# Tuning an antibody Fv against a bacterial DUF86 domain-containing protein

Target sequence: MRTDRLYLADITEAAEDIQRFIGTTTENEFVGHDMMKSAVLQKLMVIGEAASRISAELTARHPEIPWRDIAGFRNIAVHAYFSVDWRIVWATATKDVPALAEQILALQH

Starting heavy and light variable domains: VH: EVQLVESGGGLVQPGGSLRLSCAASGFLFKLYGMHWVRQAPGKGLEWVASINFLINKRYYADSVKGRFTISADTSKNTAYLQMNSLRAEDTAVYYCARAQEIDDDGSYSLAYWGQGTLVTVSS VL: DIQMTQSPSSLSASVGDRVTITCRASQSIGNELAWYQQKPGKAPKLLIYSASSLQSGVPSRFSGSRSGTDFTLTISSLQPEDFATYYCQQDYSPKPTFGQGTKVEIK

Backbone model:
Amino acid sequence: MRTDRLYLADITEAAEDIQRFIGTTTENEFVGHDMMKSAVLQKLMVIGEAASRISAELTARHPEIPWRDIAGFRNIAVHAYFSVDWRIVWATATKDVPALAEQILALQH
Amino acid sequence: EVQLVESGGGLVQPGGSLRLSCAASGFLFKLYGMHWVRQAPGKGLEWVASINFLINKRYYADSVKGRFTISADTSKNTAYLQMNSLRAEDTAVYYCARAQEIDDDGSYSLAYWGQGTLVTVSS
Amino acid sequence: DIQMTQSPSSLSASVGDRVTITCRASQSIGNELAWYQQKPGKAPKLLIYSASSLQSGVPSRFSGSRSGTDFTLTISSLQPEDFATYYCQQDYSPKPTFGQGTKVEIK
């Protein structure tokens, strides 16, 4: 069984990968970039799956972190390609994910 | 702690307009749909409108289609219901609600509700 | 639109009674049905989702079941706090509809 520490690391690593994939890309460029969109979705799925496996003990100690919302990132990926608003995916990847990664890193210290 | 707070209800004449607001907190607003449900005095629950941000879809009950518009400002975590051409039968308490999970396959089990705001349409 | 027919419209019961409320869909909706409790002056509270799944924090005396297009909410041993109005709701379509409600009153 993976420990919470390993799942937290999976989240922060996937968040770093999203930043690396996007680089200096703009929102308009992202919306038209099929390979990048697919890569970002895969990392959102990793973040969601790892968050869903975090112990109830840890999530209870840190109610300020929206663990259920983070776990729900998986649902974006399941249905994203044919029906999603890619500007919502962009905002999640560029604003929510970095903010959450900062909170997650604080837990590791 | 998911919180939903409606505002903007009041007394309005038939044919008038009113805009309701639903201020949301405690969750990643743009990943969930928002729903409006109303209840006329002494009556049951009636779904009014929904917005699903993730798939960019809006839905309306036949009784309000063409008169009401659901919208949101995701930067303010606020959903709106613009009500035009109001009729006496629109008198109700209006609730905003959110589904239990992020789920884009059409499931609308409404786990979180606001306190409601009263709209009275009368001369 | 999908019509939800709820029965009875009201019932009287005593503390400790087993109570059943039924809801019938006008078409097949699978397990896409929720049950709500509402007390006067309050917003509805989700009890059951997906026909039979108990919402977190809801006592285990509440249960839901399905037979075809017929759905049942059961309260196995009625408590004083259970006197309320109950609604079913289909969540199969993007235009959800509610049953008319069942008022459960103290005998």

The site on this DUF86 protein was mostly helical. Target Phe73, Ile76 and Ile88 offered hydrophobic surface, among the charged Arg68, Asp69 and Asp96 and the polar Asn75, His79 and Thr92. A target loop added Ser83, Val84 and Asp85.

Binder residues are marked heavy or light, and numbering runs sequentially along each chain instead of following an antibody scheme. Every structure and every change in binding was computed, not measured.

## 1. Heavy Lys30→Tyr

With heavy Lys30→Tyr, predicted binding to the target rose. The starting design had no reliable placement on the target, so the lysine's contacts were unknown. The new CDR-H1 tyrosine lay against target Ile76, Ile88 and Asp96 and hydrogen-bonded to Thr92 and Asp96. A ring tipped with a hydroxyl plausibly suited this partly greasy, partly polar patch. This mutant became the running best.

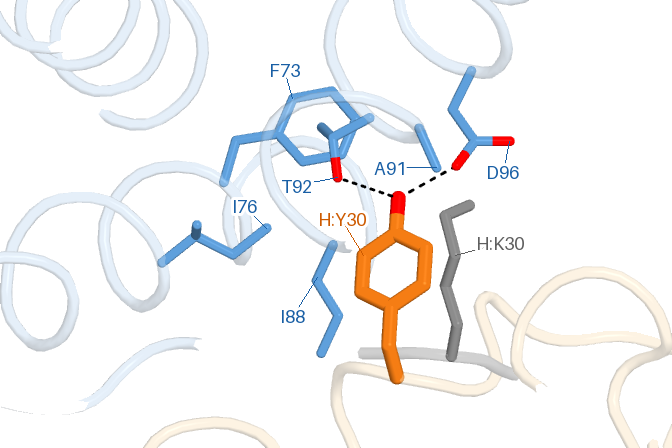
Heavy Lys30→Tyr, with the old side chain in gray, the new in orange, and target residues including Ile76, Ile88, Thr92 and Asp96 in blue. Here and below, any dashes link polar atoms that lie close in one sampled model; a bond that most other predictions lack is treated as absent in the text.

## 2. Heavy Phe53→Leu, Ile55→Val and Ser109→Thr

Heavy Phe53→Leu, Ile55→Val and Ser109→Thr were together predicted to be affinity-enhancing. In CDR-H2, the smaller heavy Leu53 and Val55 retained their predecessors' packing against target Ile88 and His79, respectively. Heavy position 109, in CDR-H3, made no lasting contact either way. These unchanged contacts did not explain the gain. All three substitutions were carried forward.

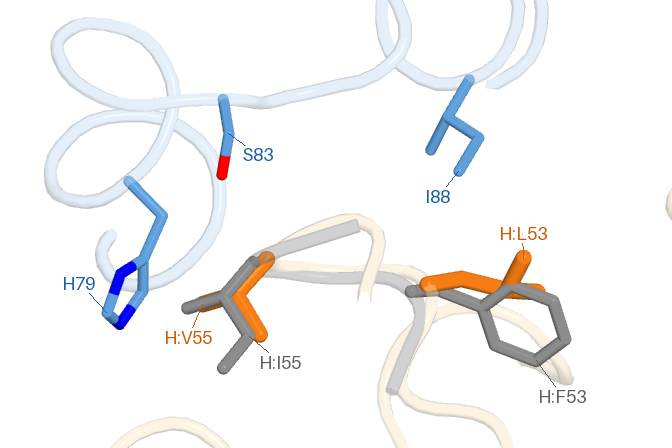
Heavy Ile55→Val and Phe53→Leu, with target His79, Ser83 and Ile88.

## 3. Heavy Leu28→Arg

The heavy Leu28→Arg mutant lost a great deal of predicted affinity. In CDR-H1, the leucine had rested against target Asp69, Phe73 and Asp96, with its backbone hydrogen-bonded to Asp69. With arginine, the binder could not be placed confidently. Two nearby aspartates might seem to invite a positive charge, but nonpolar packing around target Phe73 probably mattered more.

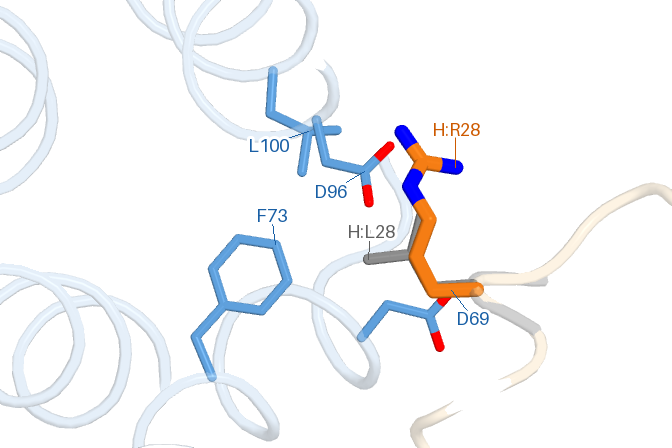
Heavy Leu28→Arg, with target Asp69, Phe73, Asp96 and Leu100.

## 4. Heavy Asn56→Leu

The binder bearing heavy Asn56→Leu underperformed the running best in the prediction. This CDR-H2 asparagine had only grazed target Ser83, and leucine merely brushed Asp85. Elsewhere, heavy Tyr30 lost contact with target Ile76. A hydrophobic side chain may have found little to bury at this polar edge, though such faint contacts left the cause uncertain.

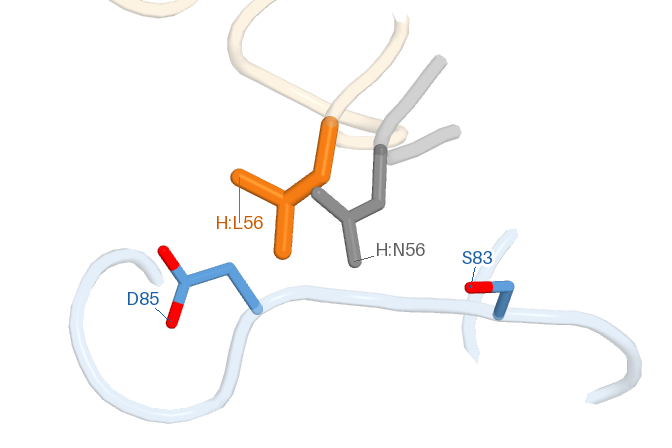
Heavy Asn56→Leu, with target Ser83 and Asp85.

## 5. Heavy Phe27→Leu, Tyr30→Phe and Leu31→Ala

When heavy Phe27→Leu, Tyr30→Phe and Leu31→Ala were tried, modelled binding dropped sharply, and no dependable pose remained. Heavy Phe27 had only skimmed target Asp69, whereas heavy Leu31 had pressed against target Asp69, Gly72 and Ile76. The mutant shortened that leucine and removed the hydroxyl of heavy Tyr30, a residue that had hydrogen-bonded to target Thr92 and Asp96. Either loss could have hurt, but this mutant could not separate the three substitutions.

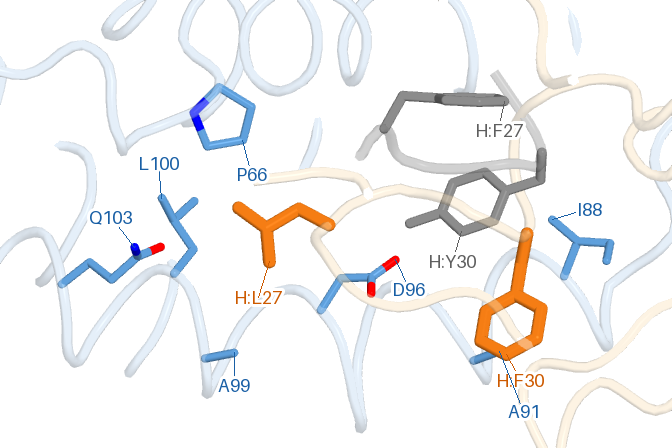
Heavy Tyr30→Phe and Phe27→Leu, with target residues including Ile88, Asp96 and Leu100.

## 6. Heavy Leu28→Thr, Leu31→Tyr and Leu54→Tyr

The prediction marked heavy Leu28→Thr, Leu31→Tyr and Leu54→Tyr as strongly affinity-reducing. The two CDR-H1 leucines had covered the surface around target Phe73 and Ile76, while heavy Leu54 in CDR-H2 had met target Asn75 and Ile76. Afterwards, the binder's position was uncertain. One smaller polar side chain and two bulky rings may have spoiled a close fit, with the share of each unknown.

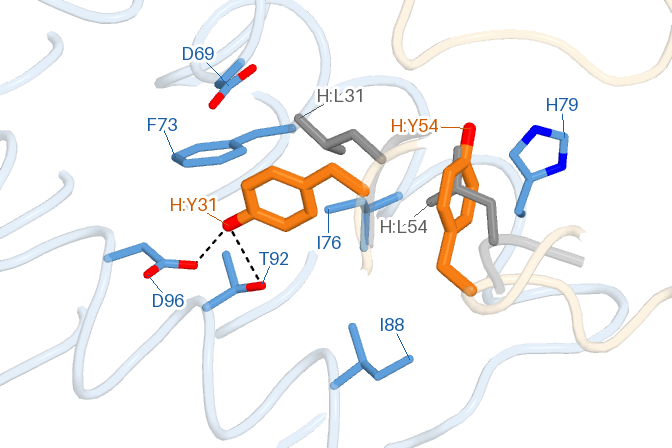
Heavy Leu31→Tyr and Leu54→Tyr, with target residues including Asp69, Phe73, Ile76 and His79.

## 7. Heavy Leu28→Ile, Leu53→Pro and Asp104→Thr

The mutant combining heavy Leu28→Ile, Leu53→Pro and Asp104→Thr lost predicted affinity. Heavy Ile28 kept the contacts with target Asp69 and Phe73 but missed Asp96, and heavy Pro53 scarcely reached target Ile88. In CDR-H3, heavy Asp104 had hydrogen-bonded to target Asn75 and His79, whereas threonine held neither.

Heavy Tyr30 also lost packing against target Ile76 and Asp96. Heavy Leu54, Thr74 and Ile102 picked up target Val84, Ile88 and Gly72, respectively, but these new contacts apparently did not compensate.

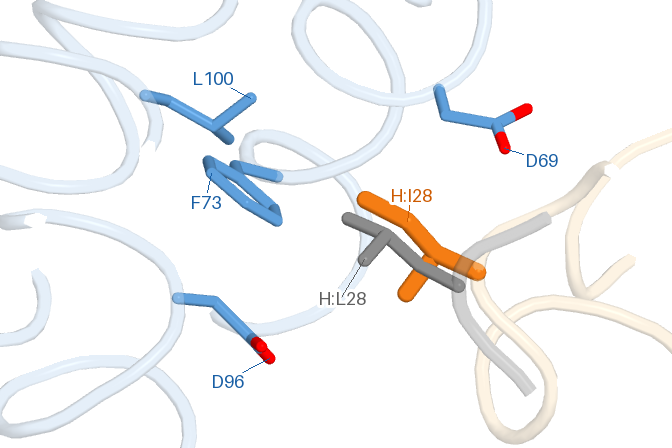
Heavy Leu28→Ile, with target Asp69, Phe73, Asp96 and Leu100.

## 8. Heavy Tyr30→Phe

The binder bearing heavy Tyr30→Phe alone was predicted to fall far short of the running best. The ring still lay against target Ile76, Ile88 and Thr92, but the hydrogen bonds to Thr92 and Asp96 vanished, as did the packing against Asp96. Farther away, heavy Ile102 lost target Arg68, and heavy Asp104 lost its hydrogen bond to target Asn75. Because phenylalanine is tyrosine without the hydroxyl, this comparison pointed to that group as an anchor for the interface.

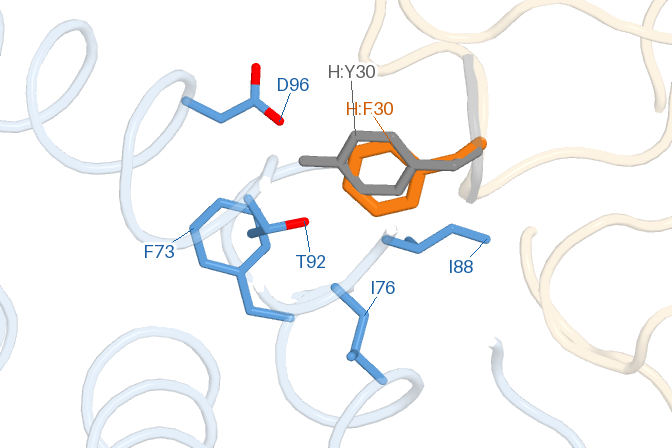
Heavy Tyr30→Phe, with target Phe73, Ile76, Ile88, Thr92 and Asp96.

## 9. Heavy Tyr30→His

With heavy Tyr30→His, computed binding fell steeply, leaving no trustworthy pose. Histidine can form hydrogen bonds, but it is shorter and more polar than tyrosine. It probably could not both cover target Ile88 and reach Thr92 and Asp96.

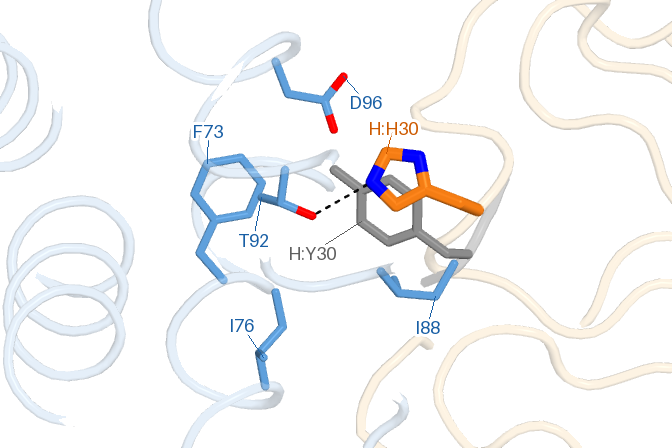
Heavy Tyr30→His, with target Phe73, Ile76, Ile88, Thr92 and Asp96.

## 10. Heavy Leu28→Arg, Val55→Ser and Glu101→Leu

Heavy Leu28→Arg, Val55→Ser and Glu101→Leu were computed to be severely affinity-reducing, and the complex had no well-defined arrangement. Heavy Val55 had leaned on target His79, and heavy Glu101 in CDR-H3 had formed a salt bridge with target Arg68, which leucine cannot make. Since heavy Leu28→Arg had caused a large loss alone, little could be learned about the other two.

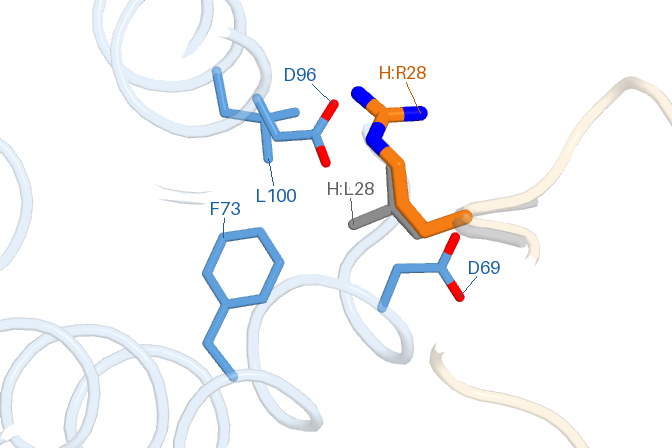
Heavy Leu28→Arg, with target Asp69, Phe73, Asp96 and Leu100.

## 11. Heavy Leu53→Asn and Leu54→Pro

The heavy Leu53→Asn and Leu54→Pro mutant lost much of its predicted affinity. Heavy Leu53 had contacted target Ile88, and heavy Leu54 target Asn75 and Ile76, but the mutant had no convincing placement. Asparagine is a poor partner for a hydrophobic surface, and proline restricts the backbone, so lost packing or a distorted CDR-H2 could have been responsible.

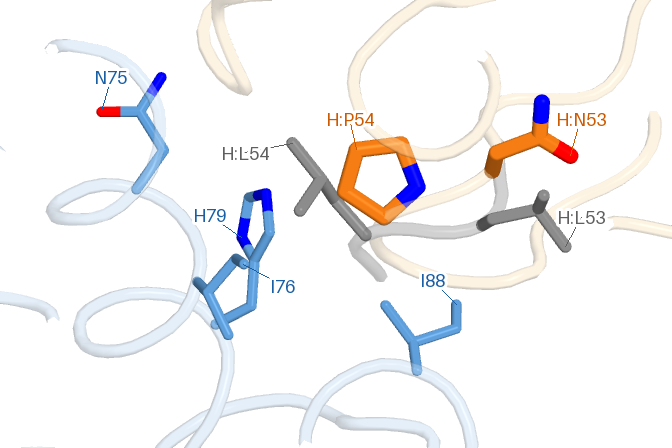
Heavy Leu54→Pro and Leu53→Asn, with target Asn75, Ile76, His79 and Ile88.

## 12. Heavy Asp104→Thr

The binder bearing heavy Asp104→Thr trailed the running best in predicted binding. Aspartate had hydrogen-bonded to target Asn75 and engaged His79 through packing and a backbone hydrogen bond. Threonine made no persistent contact, and heavy Leu28, Tyr30 and Leu31 lost packing against target Asp96, Ile76 and Gly72, respectively. Releasing CDR-H3 here may have shifted CDR-H1 as well.

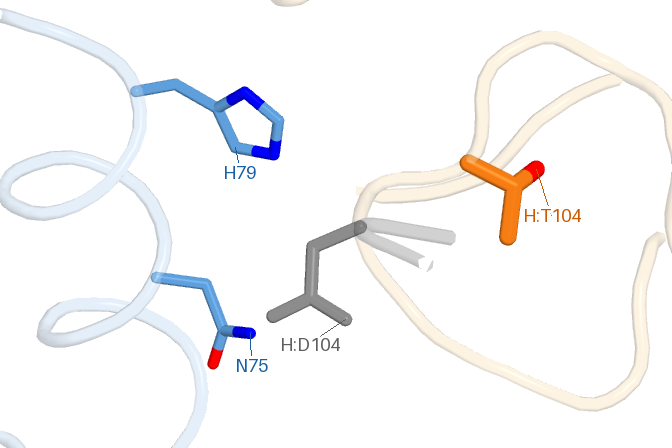
Heavy Asp104→Thr, with target Asn75 and His79.

## 13. Heavy Ile102→Pro and Ala111→Glu

When heavy Ile102→Pro and Ala111→Glu were tried in CDR-H3, modelled binding rose. Isoleucine had packed against target Arg68 and Asn75, while proline met Arg68 and Gly72 and made a backbone hydrogen bond to Asn75. Alanine had made no steady contact, but glutamate formed a salt bridge with target Arg68.

Heavy Leu31 gained target Phe73, although heavy Tyr30 and Leu54 lost target Ile76, and heavy Asp104 lost its bond to target Asn75. Charge pairing, a stiffer loop or both may have outweighed those losses. The double mutant became the running best.

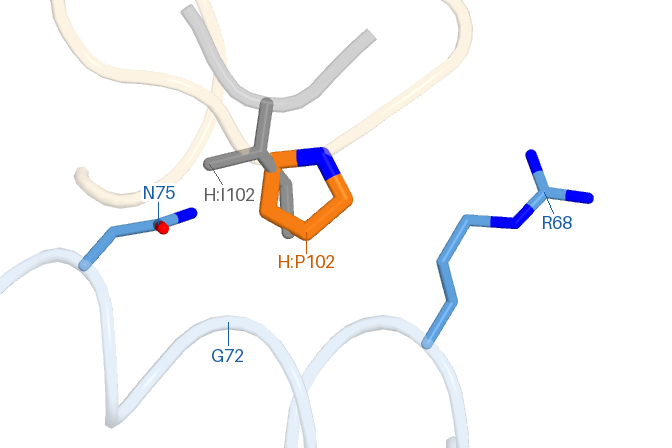
Heavy Ile102→Pro, with target Arg68, Gly72 and Asn75.

## 14. Heavy Leu28→Ala

Heavy Leu28→Ala was predicted to be strongly affinity-reducing. Alanine preserved the backbone hydrogen bond and packing with target Asp69 but no longer reached Phe73 or Asp96. This suggested that much of leucine's value lay in the nonpolar end of its side chain.

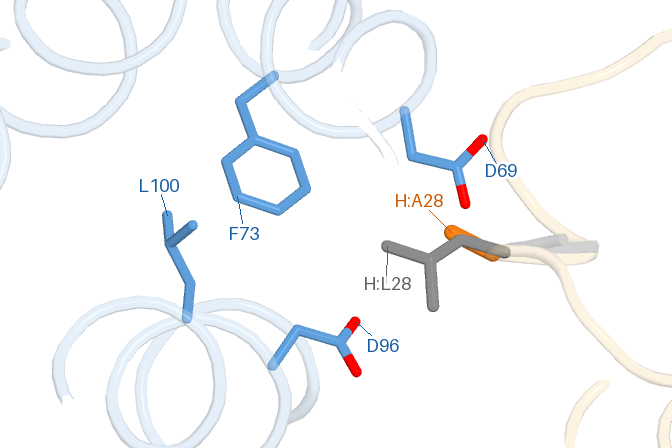
Heavy Leu28→Ala, with target Asp69, Phe73, Asp96 and Leu100.

## 15. Heavy Leu28→Asp and Gln100→Glu

The heavy Leu28→Asp and Gln100→Glu mutant suffered a large loss of predicted affinity and could not be positioned reliably. Aspartate put a negative charge where leucine had touched target Asp69, Phe73 and Asp96, possibly trading packing for repulsion. Heavy Gln100 in CDR-H3 had made a backbone hydrogen bond to target Arg68, and the effect of its substitution was not isolated.

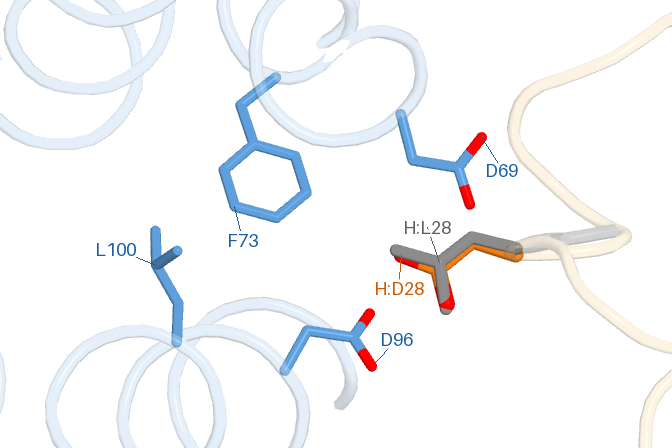
Heavy Leu28→Asp, with target Asp69, Phe73, Asp96 and Leu100.

## 16. Heavy Tyr108→Ser

The binder bearing heavy Tyr108→Ser outperformed the running best in the prediction. Neither residue at this CDR-H3 position touched the target consistently. However, heavy Asp103 gained packing against target Asn75 and His79 and a hydrogen bond to His79, while heavy Pro102 lost its backbone bond to target Asn75. Removing the large ring may have let the loop settle differently. The substitution was kept.

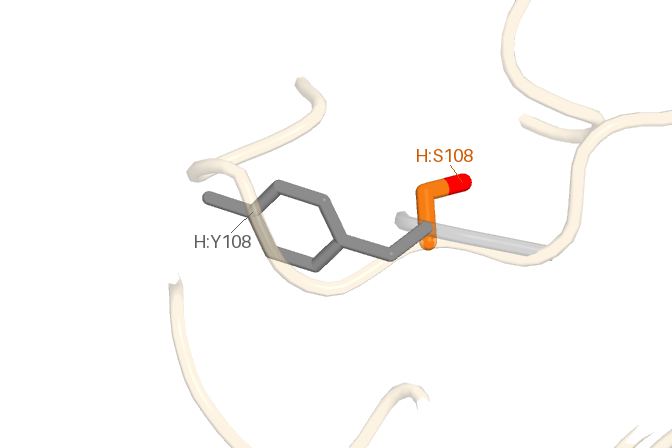
Heavy Tyr108→Ser, with no target residue close enough to be drawn.

## What this target wants from a binder

The best design overall was mutant 16: VH: EVQLVESGGGLVQPGGSLRLSCAASGFLFYLYGMHWVRQAPGKGLEWVASINLLVNKRYYADSVKGRFTISADTSKNTAYLQMNSLRAEDTAVYYCARAQEPDDDGSSTLEYWGQGTLVTVSS VL: DIQMTQSPSSLSASVGDRVTITCRASQSIGNELAWYQQKPGKAPKLLIYSASSLQSGVPSRFSGSRSGTDFTLTISSLQPEDFATYYCQQDYSPKPTFGQGTKVEIK

It carried heavy Lys30→Tyr, Phe53→Leu, Ile55→Val, Ile102→Pro, Tyr108→Ser, Ser109→Thr and Ala111→Glu, with the light chain unchanged. Its predicted binding was far better than that of the starting design, though the interface was modelled with only moderate confidence.

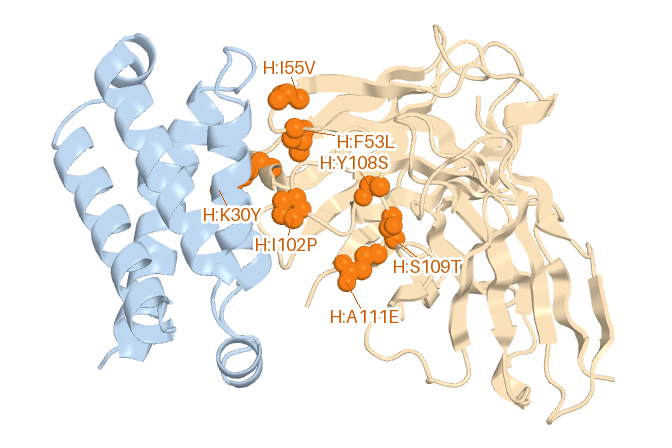
The final complex, with the target in pale blue, the binder in pale orange and side chains that differ from the start as orange spheres.

In CDR-H1, the predictions most clearly favored tyrosine at heavy 30, with its ring on target Ile88 and its hydroxyl able to bond to Thr92 and Asp96. They also favored leucine at heavy 28, spanning target Asp69, Phe73 and Asp96. Heavy Leu31 and Tyr32 added contacts around target Asp69. In CDR-H2, aliphatic side chains at heavy 53 to 55 fared best, although they were tested only in combinations.

In CDR-H3, the favored design paired heavy Pro102 and Glu111 against target Arg68, where the glutamate may also have offset the like charge of nearby heavy Arg98. Heavy Asp103 hydrogen-bonded to target Asn75 and His79, aspartate beat threonine at heavy 104, and a small serine beat tyrosine at heavy 108.

The predictions argued against phenylalanine or histidine at heavy 30, a charged or very small side chain at heavy 28, and leucine at heavy 56. Less certainly, they also disfavored proline at heavy 53 or 54.